Researcher: The target is a DUF1801 domain-containing protein from Flavobacteriaceae: MNKIKEVDEYIKKAPTQQSETLEKLRNLILETVPKSEELFKWGQPVYATEKNYVYLKSTKNHVNLGFFNFDKITDTNNLLEGTGKSMRHIKISNIDNFDINTLKEMIKQSSKF

The starting binder is a nanobody, numbered sequentially along its chain: QVQLVESGGGLVQAGGSLRLSCTASGRTDSLEGMAWFRQAPGKERDRVSAIALDNGYTWYHDSVKGRFTISRDNAKNTVYLQMNSLKPEDTAVYYCAAWKDFFPLEIEDYDYWGQGTQVTVSS

Backbone model:
């Protein structure tokens, strides 16, 4: 698993609080699914195994942890938002408000095709 | 809630130019990007160009690269499509669309749509 320069720069350019959240989520993704390839697609961090399975999106006030394979996720806490065809996301303003084990399980589930 | 209103369509001779505008109103601070689609009669609606508002990432369909330029005016909540070297095959209804999260991968990922503006390019 290799961290790439483009994602380093994406994280650096984010506001300080979002940068911290981005780096924590980046590490969580790579620890949870060690075989992940870290990519920079469509101007944003993307993580893939056989296919893209999660992404990170910095917004003005929060970070979205996004899922491409969301039909594989058991979302008992109703964390997933979005209405599109391809993706759902969790809005993360403060990562400390989230159960890390729940986030890990959702990441793992999205990574399985 | 966001409303998108297109303008700038019309009739133009082949080789000519047009500039389309799309103005967003409502909760525009929720938008992460905007795009132009087009639909010719009997054809599918296809993405022409897109721009991410946060980092300036742009995307162009191969058929318009070098001829069309997408841009934005932050103060006016407006994106533009500058269309140069127009061809009859560019004739279509052009639609503005917008999204709230990750760069859309499918047409169904767009959150808001305008009503469209007709562009007709004559030989």
């Amino acid at each position: 698993m290799n961290k790439i320069k483009e994602v380093d720069e994406y994280i650096k350019k984010a506001p300080t609080q979002q940068s911290e959240t981005l780096e924590k989520l980046r590490n969580l993704i790579l620890e949870t699914v060690p075989k992940s390839e870290e990519l920079f697609k469509w101007g944003q961090p993307v993580y893939a195994t056989e296919k893209n399975y999660v992404y990170l999106k910095s917004t003005k006030n929060h970070v979205n942890l996004g899922f491409f394979n969301f039909d594989k996720i058991t979302d008992t806490n109703n964390l997933l938002e979005g209405t599109g065809k391809s993706m759902r996301h969790i809005k993360i303003s403060n990562i400390d408000n989230f159960d890390i084990n729940t986030l890990k399980e959702m990441i793992k589930q999205s990574s399985k095709f | 809630q966001v409303q998108l209103v297109e303008s700038g369509g019309g009739l133009v001779q082949a080789g000519g130019s047009l500039r389309l505008s799309c103005t967003a109103s409502g909760r525009t601070d929720s938008l992460e990007g905007m795009a132009w689609f087009r639909q010719a009669p009997g054809k599918e609606r296809d993405r022409v160009s897109a721009i991410a508002l946060d980092n300036g990432y742009t995307w162009y369909h191969d058929s318009v690269k070098g001829r069309f330029t997408i841009s934005r005016d932050n103060a006016k909540n407006t994106v533009y499509l500058q269309m140069n070297s127009l061809k009859p095959e560019d004739t279509a209804v052009y639609y503005c669309a917008a999204w709230k999260d990750f760069f859309p991968l499918e047409i169904e990922d767009y959150d808001y749509w305008g009503q469209g503006t007709q562009v007709t390019v004559s030989s």

How does it sit?

Modeller: All structures and outcomes here are predictions, not experimental results. CDR3 makes most of the contacts. Binder F102 lies against target W42, Q44, V46, Y55, F68 and M87, with binder F103 and L105 also on that tryptophan. Binder D101 hydrogen-bonds to target Y55, N64 and H89, and binder D109 to the target's K85–S86 loop. From CDR1 and CDR2, binder E32 and D54 form salt bridges with target K57.

Researcher: Does the mutation D101L improve the fit?

Modeller: No, predicted binding is far worse, and no reliable pose emerges. Leucine is about aspartate's size but cannot make its hydrogen bonds to target Y55, N64 and H89, which may leave that polar patch unsatisfied.

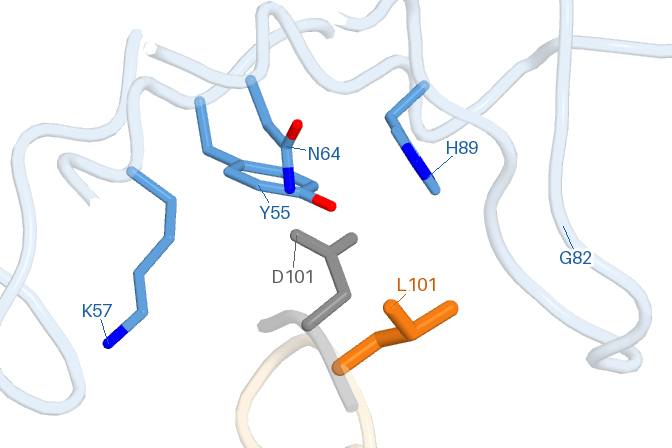
D101L near target Y55, N64 and H89, with the old side chain gray, the new one orange and target residues blue. These views use one predicted model apiece and draw its polar contacts as dashes; the discussion ignores those that don't recur across predictions.

Researcher: With D54Y/D101A/F103I/D109E, would the complex be more or less stable?

Modeller: Much less stable in the prediction, with no dependable placement. The candidate removes a salt bridge to target K57, the side-chain hydrogen bonds at binder 101 and a ring on target W42. Any could be responsible.

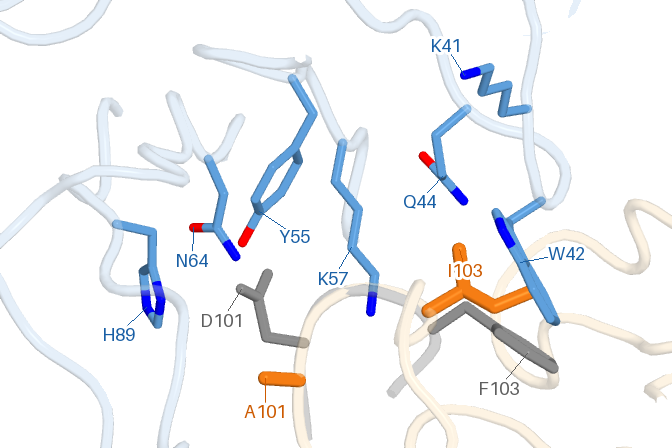
D101A and F103I with target W42, Y55, N64 and H89.

Researcher: Is D101Y worth pursuing?

Modeller: Yes, it is predicted to bind better and becomes the best design so far. Tyrosine gives up aspartate's hydrogen bonds and rests against target G82, T83 and H89. Binder D111 gains a hydrogen bond to target T83, though binder N55 loses one to target G43. The ring probably repays the lost bonds by reaching surface that leucine cannot.

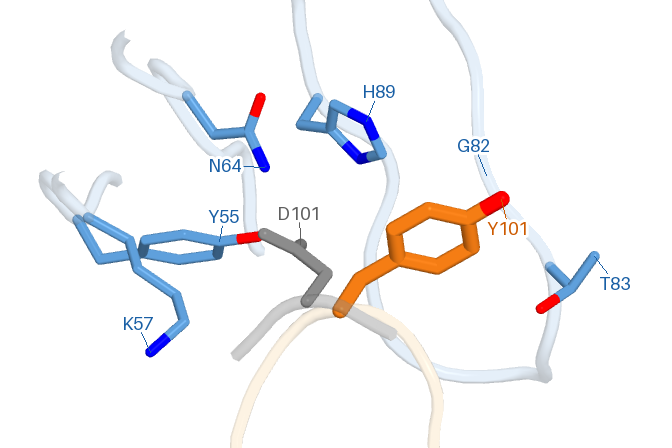
D101Y with target Y55, G82, T83 and H89.

Researcher: Does Y101D/L105F/E108D/D111L disrupt association?

Modeller: Yes, severely in the model, which cannot settle on a pose. Reverting binder 101 removes the new ring, and leucine at 111 cannot hydrogen-bond to target T83. The other mutations may contribute too.

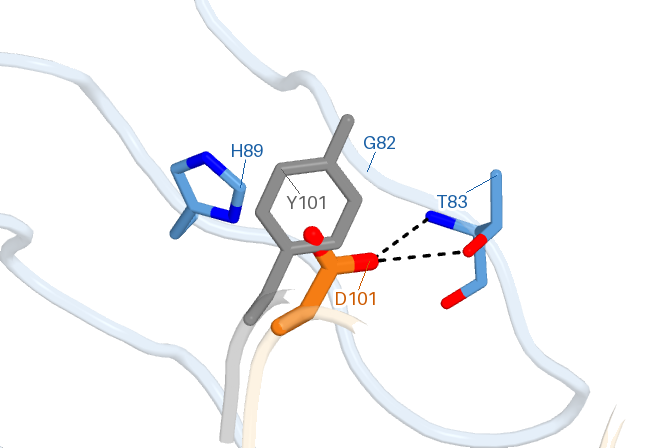
Y101D with target G82, T83 and H89.

Researcher: Does N55D/F102Y/F103V/D109Q improve complementarity?

Modeller: No, computed binding worsens sharply and the pose is uncertain. Binder 102 brings a hydroxyl into largely hydrophobic surroundings, 103 offers target W42 less surface, and 109 loses its charge. These effects cannot be separated.

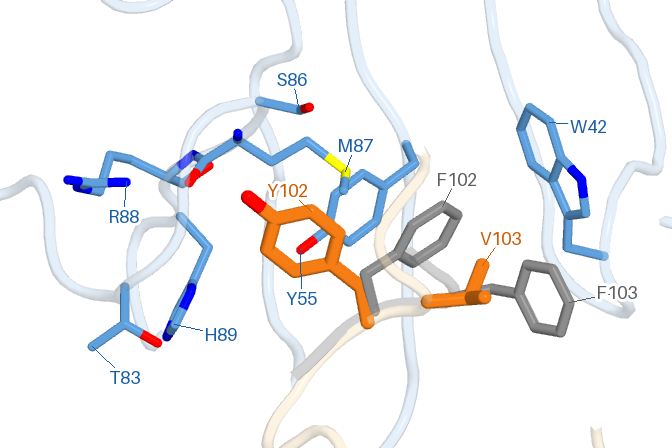
F102Y and F103V overlaid on the earlier pose, with target W42, Y55 and M87.

Researcher: What would F102D do to the complex's stability?

Modeller: It is predicted to be far less stable. Aspartate touches and hydrogen-bonds to target Y55, but loses phenylalanine's contacts with target W42, Q44, F68 and M87. A small charged group seems a poor exchange for a ring filling this hydrophobic site.

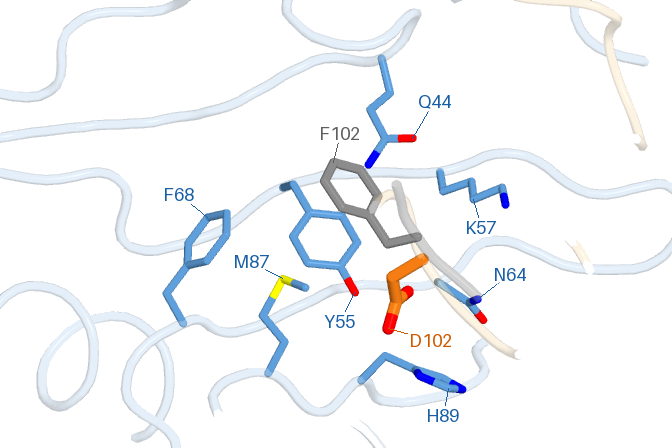
F102D with target Q44, Y55, F68 and M87.

Researcher: Is Y57T/Y101F/F103L/E106T a candidate to pursue?

Modeller: No, it is expected to bind far worse and has no convincing pose. Binder 57 and 103 both lose rings that lie against target W42. That is a plausible cause, though the other mutations are not cleared.

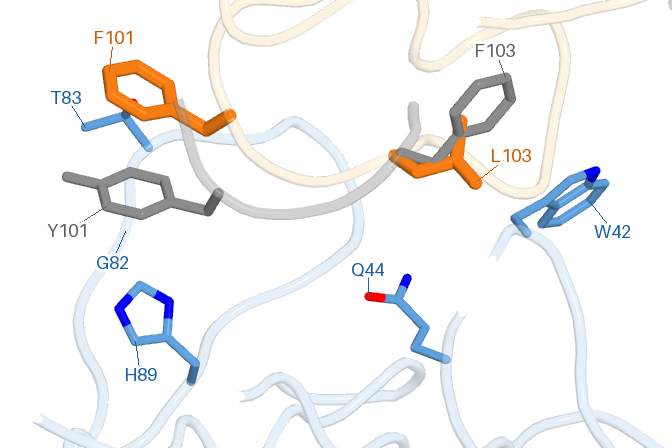
Y101F and F103L with target W42, T83 and H89.

Researcher: Does F103W disrupt the association?

Modeller: No, the prediction is that it promotes association, making this the best design so far. Binder 103 contacts target W42 before and after. The broader indole ring presumably covers that partner more fully.

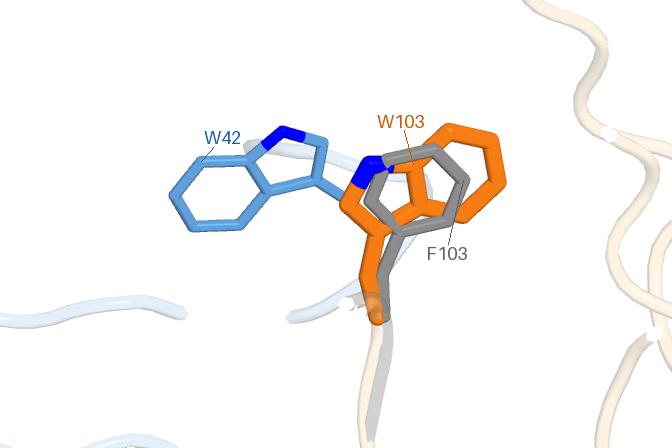
F103W with target W42.

Researcher: Does E32D/A52N/L105M/E106T improve the fit?

Modeller: Yes, modelled binding improves, and all these mutations carry forward. Binder D32 keeps the salt bridge to target K57, M105 keeps leucine's partners, and the new asparagine at 52 grazes target Q44. Binder T106 still touches target K85, without glutamate's salt bridge.

Elsewhere, binder D54 loses its salt bridge, while binder N55 gains a hydrogen bond to target W42's backbone and binder Y101's backbone gains one to target K57. The interface may be settling more snugly, but no single mutation can take the credit.

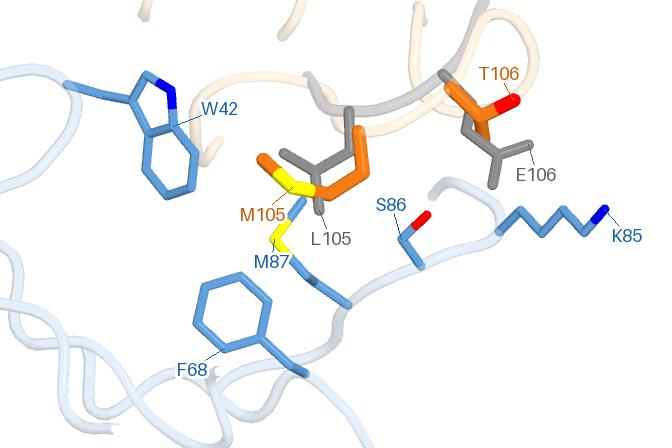
L105M and E106T with target W42, F68, K85 and M87.

Researcher: Would Y101L make the complex more or less stable?

Modeller: Far less stable, by prediction. Leucine keeps the backbone hydrogen bond to target K57 and the contact with target H89, but no longer reaches target G82 and T83. Binder N55, T106 and D109 also lose contacts. Hydrophobicity alone seems insufficient here.

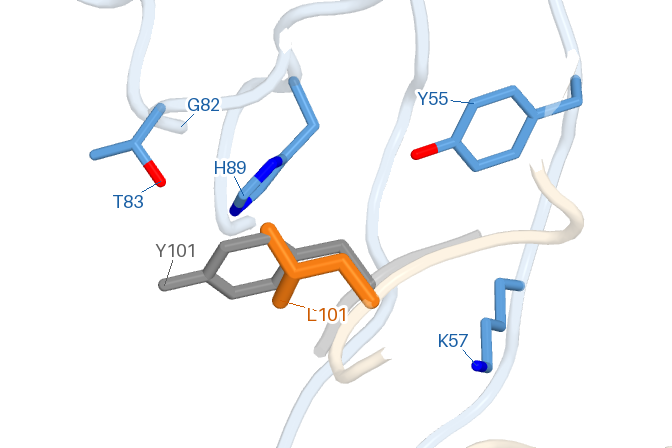
Y101L with target K57, G82, T83 and H89.

Researcher: Is N52S/N55Q/W103L/D109M worth taking further?

Modeller: No, predicted binding falls steeply, without a trustworthy pose. Methionine cannot reproduce binder D109's hydrogen bonds to target K85 and S86, and leucine removes the indole from target W42. Both are suspects, as are the CDR2 mutations.

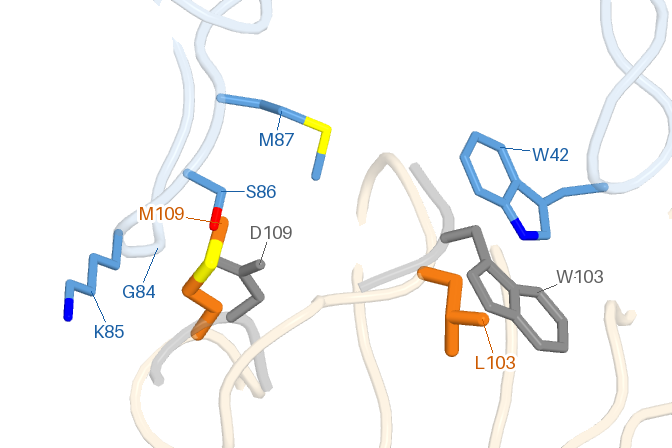
D109M and W103L overlaid on the earlier pose, with target W42, K85 and S86.

Researcher: Does D32Y/Y57N/F102Q/T106V interfere with association?

Modeller: Yes, heavily in the model, leaving the placement unresolved. The charge facing target K57 disappears, and polar amides replace rings at binder 57 and 102. The losses probably add up.

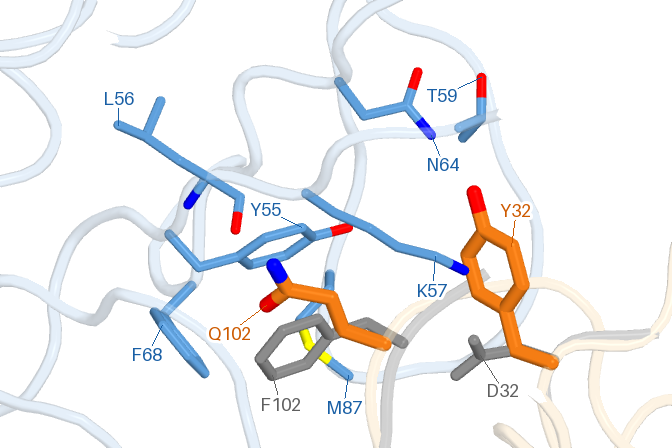
F102Q and D32Y overlaid on the earlier pose, with target Y55, K57, F68 and M87.

Researcher: Does Y57I improve complementarity?

Modeller: No, computed binding is much worse, and no reliable pose remains. Binder Y57 in CDR2 lies against target W42. Isoleucine is hydrophobic but branched and shorter, so the site probably needs tyrosine's reach or flat face.

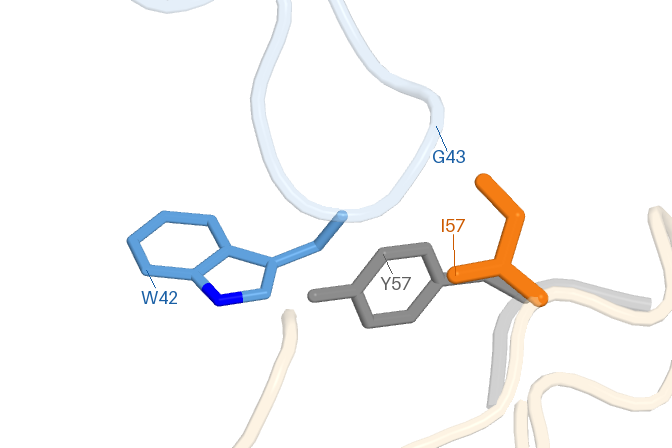
Y57I overlaid on the earlier pose, with target W42 and G43.

Researcher: Would D32N/N52Q/Y101F/D111E leave the complex more or less stable?

Modeller: The prediction is much less stable, with an undetermined pose. Each mutation is conservative, yet together they remove the charge facing target K57, drop binder Y101's hydroxyl and lengthen the side chains beside target Q44 and T83. Which matters most is unclear.

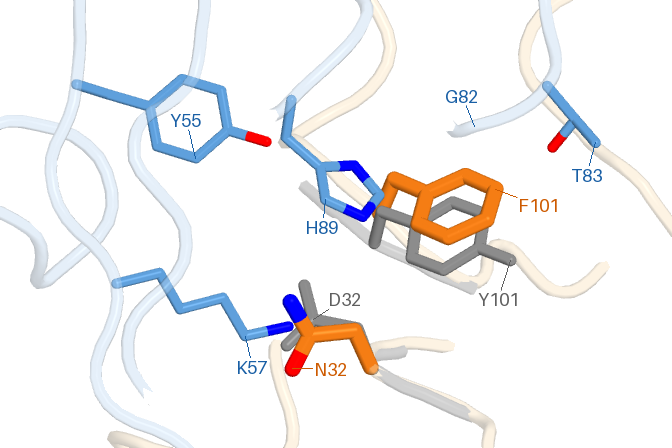
Y101F and D32N overlaid on the earlier pose, with target K57, T83 and H89.

Researcher: Is K100S worth pursuing?

Modeller: Not for binding, which is predicted to be about the same, so lysine stays. Binder K100 only brushes target K57 and T83, and serine still brushes the former. There seems little to lose or gain.

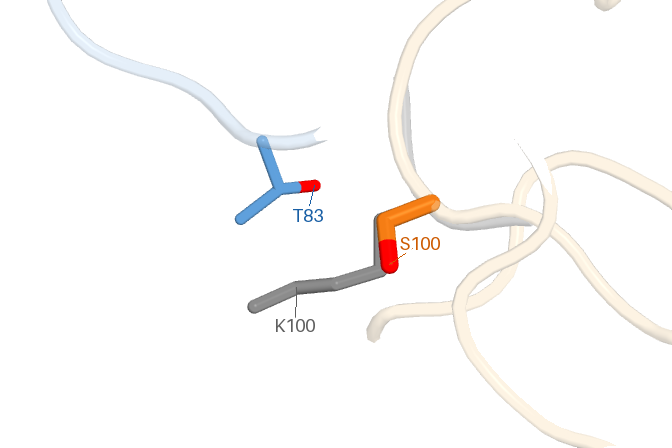
K100S with target T83.

Researcher: Does T106V disrupt association?

Modeller: No, modelled association is essentially unaffected, and threonine stays. The similarly shaped side chains both rest against target K85, suggesting the hydroxyl contributes little.

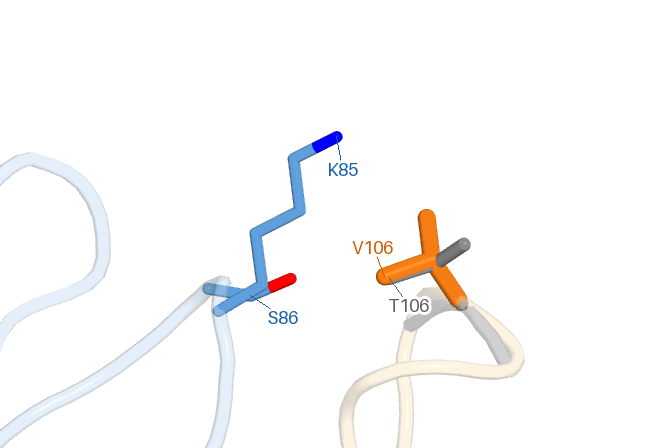
T106V with target K85 and S86.

Researcher: Does F102L give a better fit?

Modeller: No, predicted binding is far worse. Leucine retains target Q44, Y55, F68 and M87 but loses target W42, and binder M105 loses touch with target F68. With the aspartate result, this suggests the site needs a ring's size and shape as well as hydrophobicity.

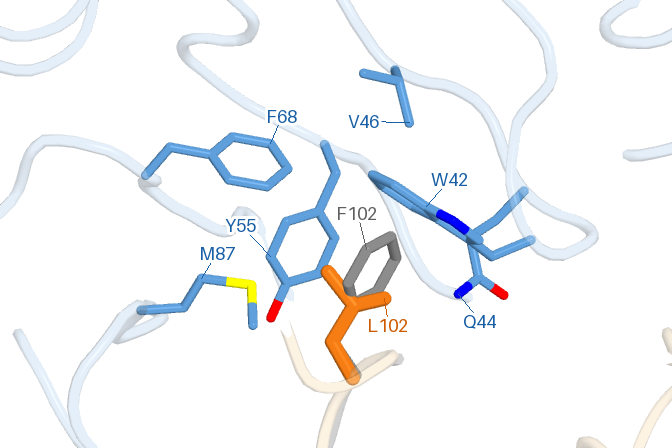
F102L with target W42, Y55, F68 and M87.

Researcher: With N52T/M105Y/D109H/D111Q, is the complex more or less stable?

Modeller: It is computed to be far less stable, with no credible pose. Tyrosine may crowd the space binder M105 occupies between target W42, F68, S86 and M87. The aspartates bonding to the target's T83–S86 loop are also replaced, so the cause is unresolved.

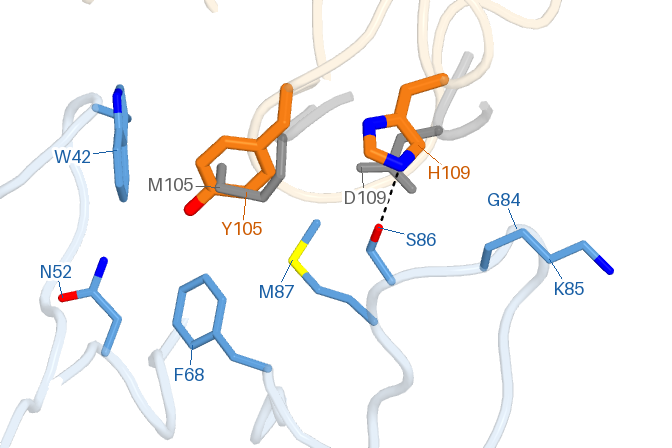
M105Y and D109H with target W42, F68, K85 and S86.

Researcher: Which design comes out best overall?

Modeller: The one carrying E32D/A52N/D101Y/F103W/L105M/E106T. It is predicted to bind far better than the start, with a confidently modelled interface: QVQLVESGGGLVQAGGSLRLSCTASGRTDSLDGMAWFRQAPGKERDRVSAINLDNGYTWYHDSVKGRFTISRDNAKNTVYLQMNSLKPEDTAVYYCAAWKYFWPMTIEDYDYWGQGTQVTVSS

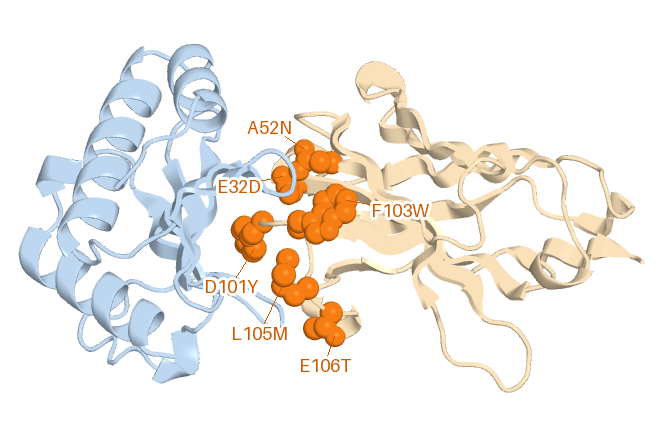
The whole final complex, target pale blue and binder pale orange, with side chains that differ from the start as orange spheres.

Researcher: What does this target want from a binder?

Modeller: The predictions favor aromatic rings around target W42: binder Y57, W103 and F102, which also covers target Y55, F68 and M87. They favor tyrosine at binder 101, reaching across target G82, T83 and H89. Single mutations support each choice. Flexible, hydrophobic methionine fits alongside at binder 105, though its own contribution is not isolated.

Around that core, the favored design has binder D32 pairing with target K57, binder N55 bonding to the backbone of target W42 and G43, and binder D109 and D111 bonding to the target's T83–S86 loop. These positions change only in combinations, so their requirements are less certain. Binder 100 tolerates serine and 106 tolerates valine.

The predictions argue against putting a charge at binder 102, and against trading the rings at 57, 101 or 102 for smaller aliphatic side chains, however hydrophobic.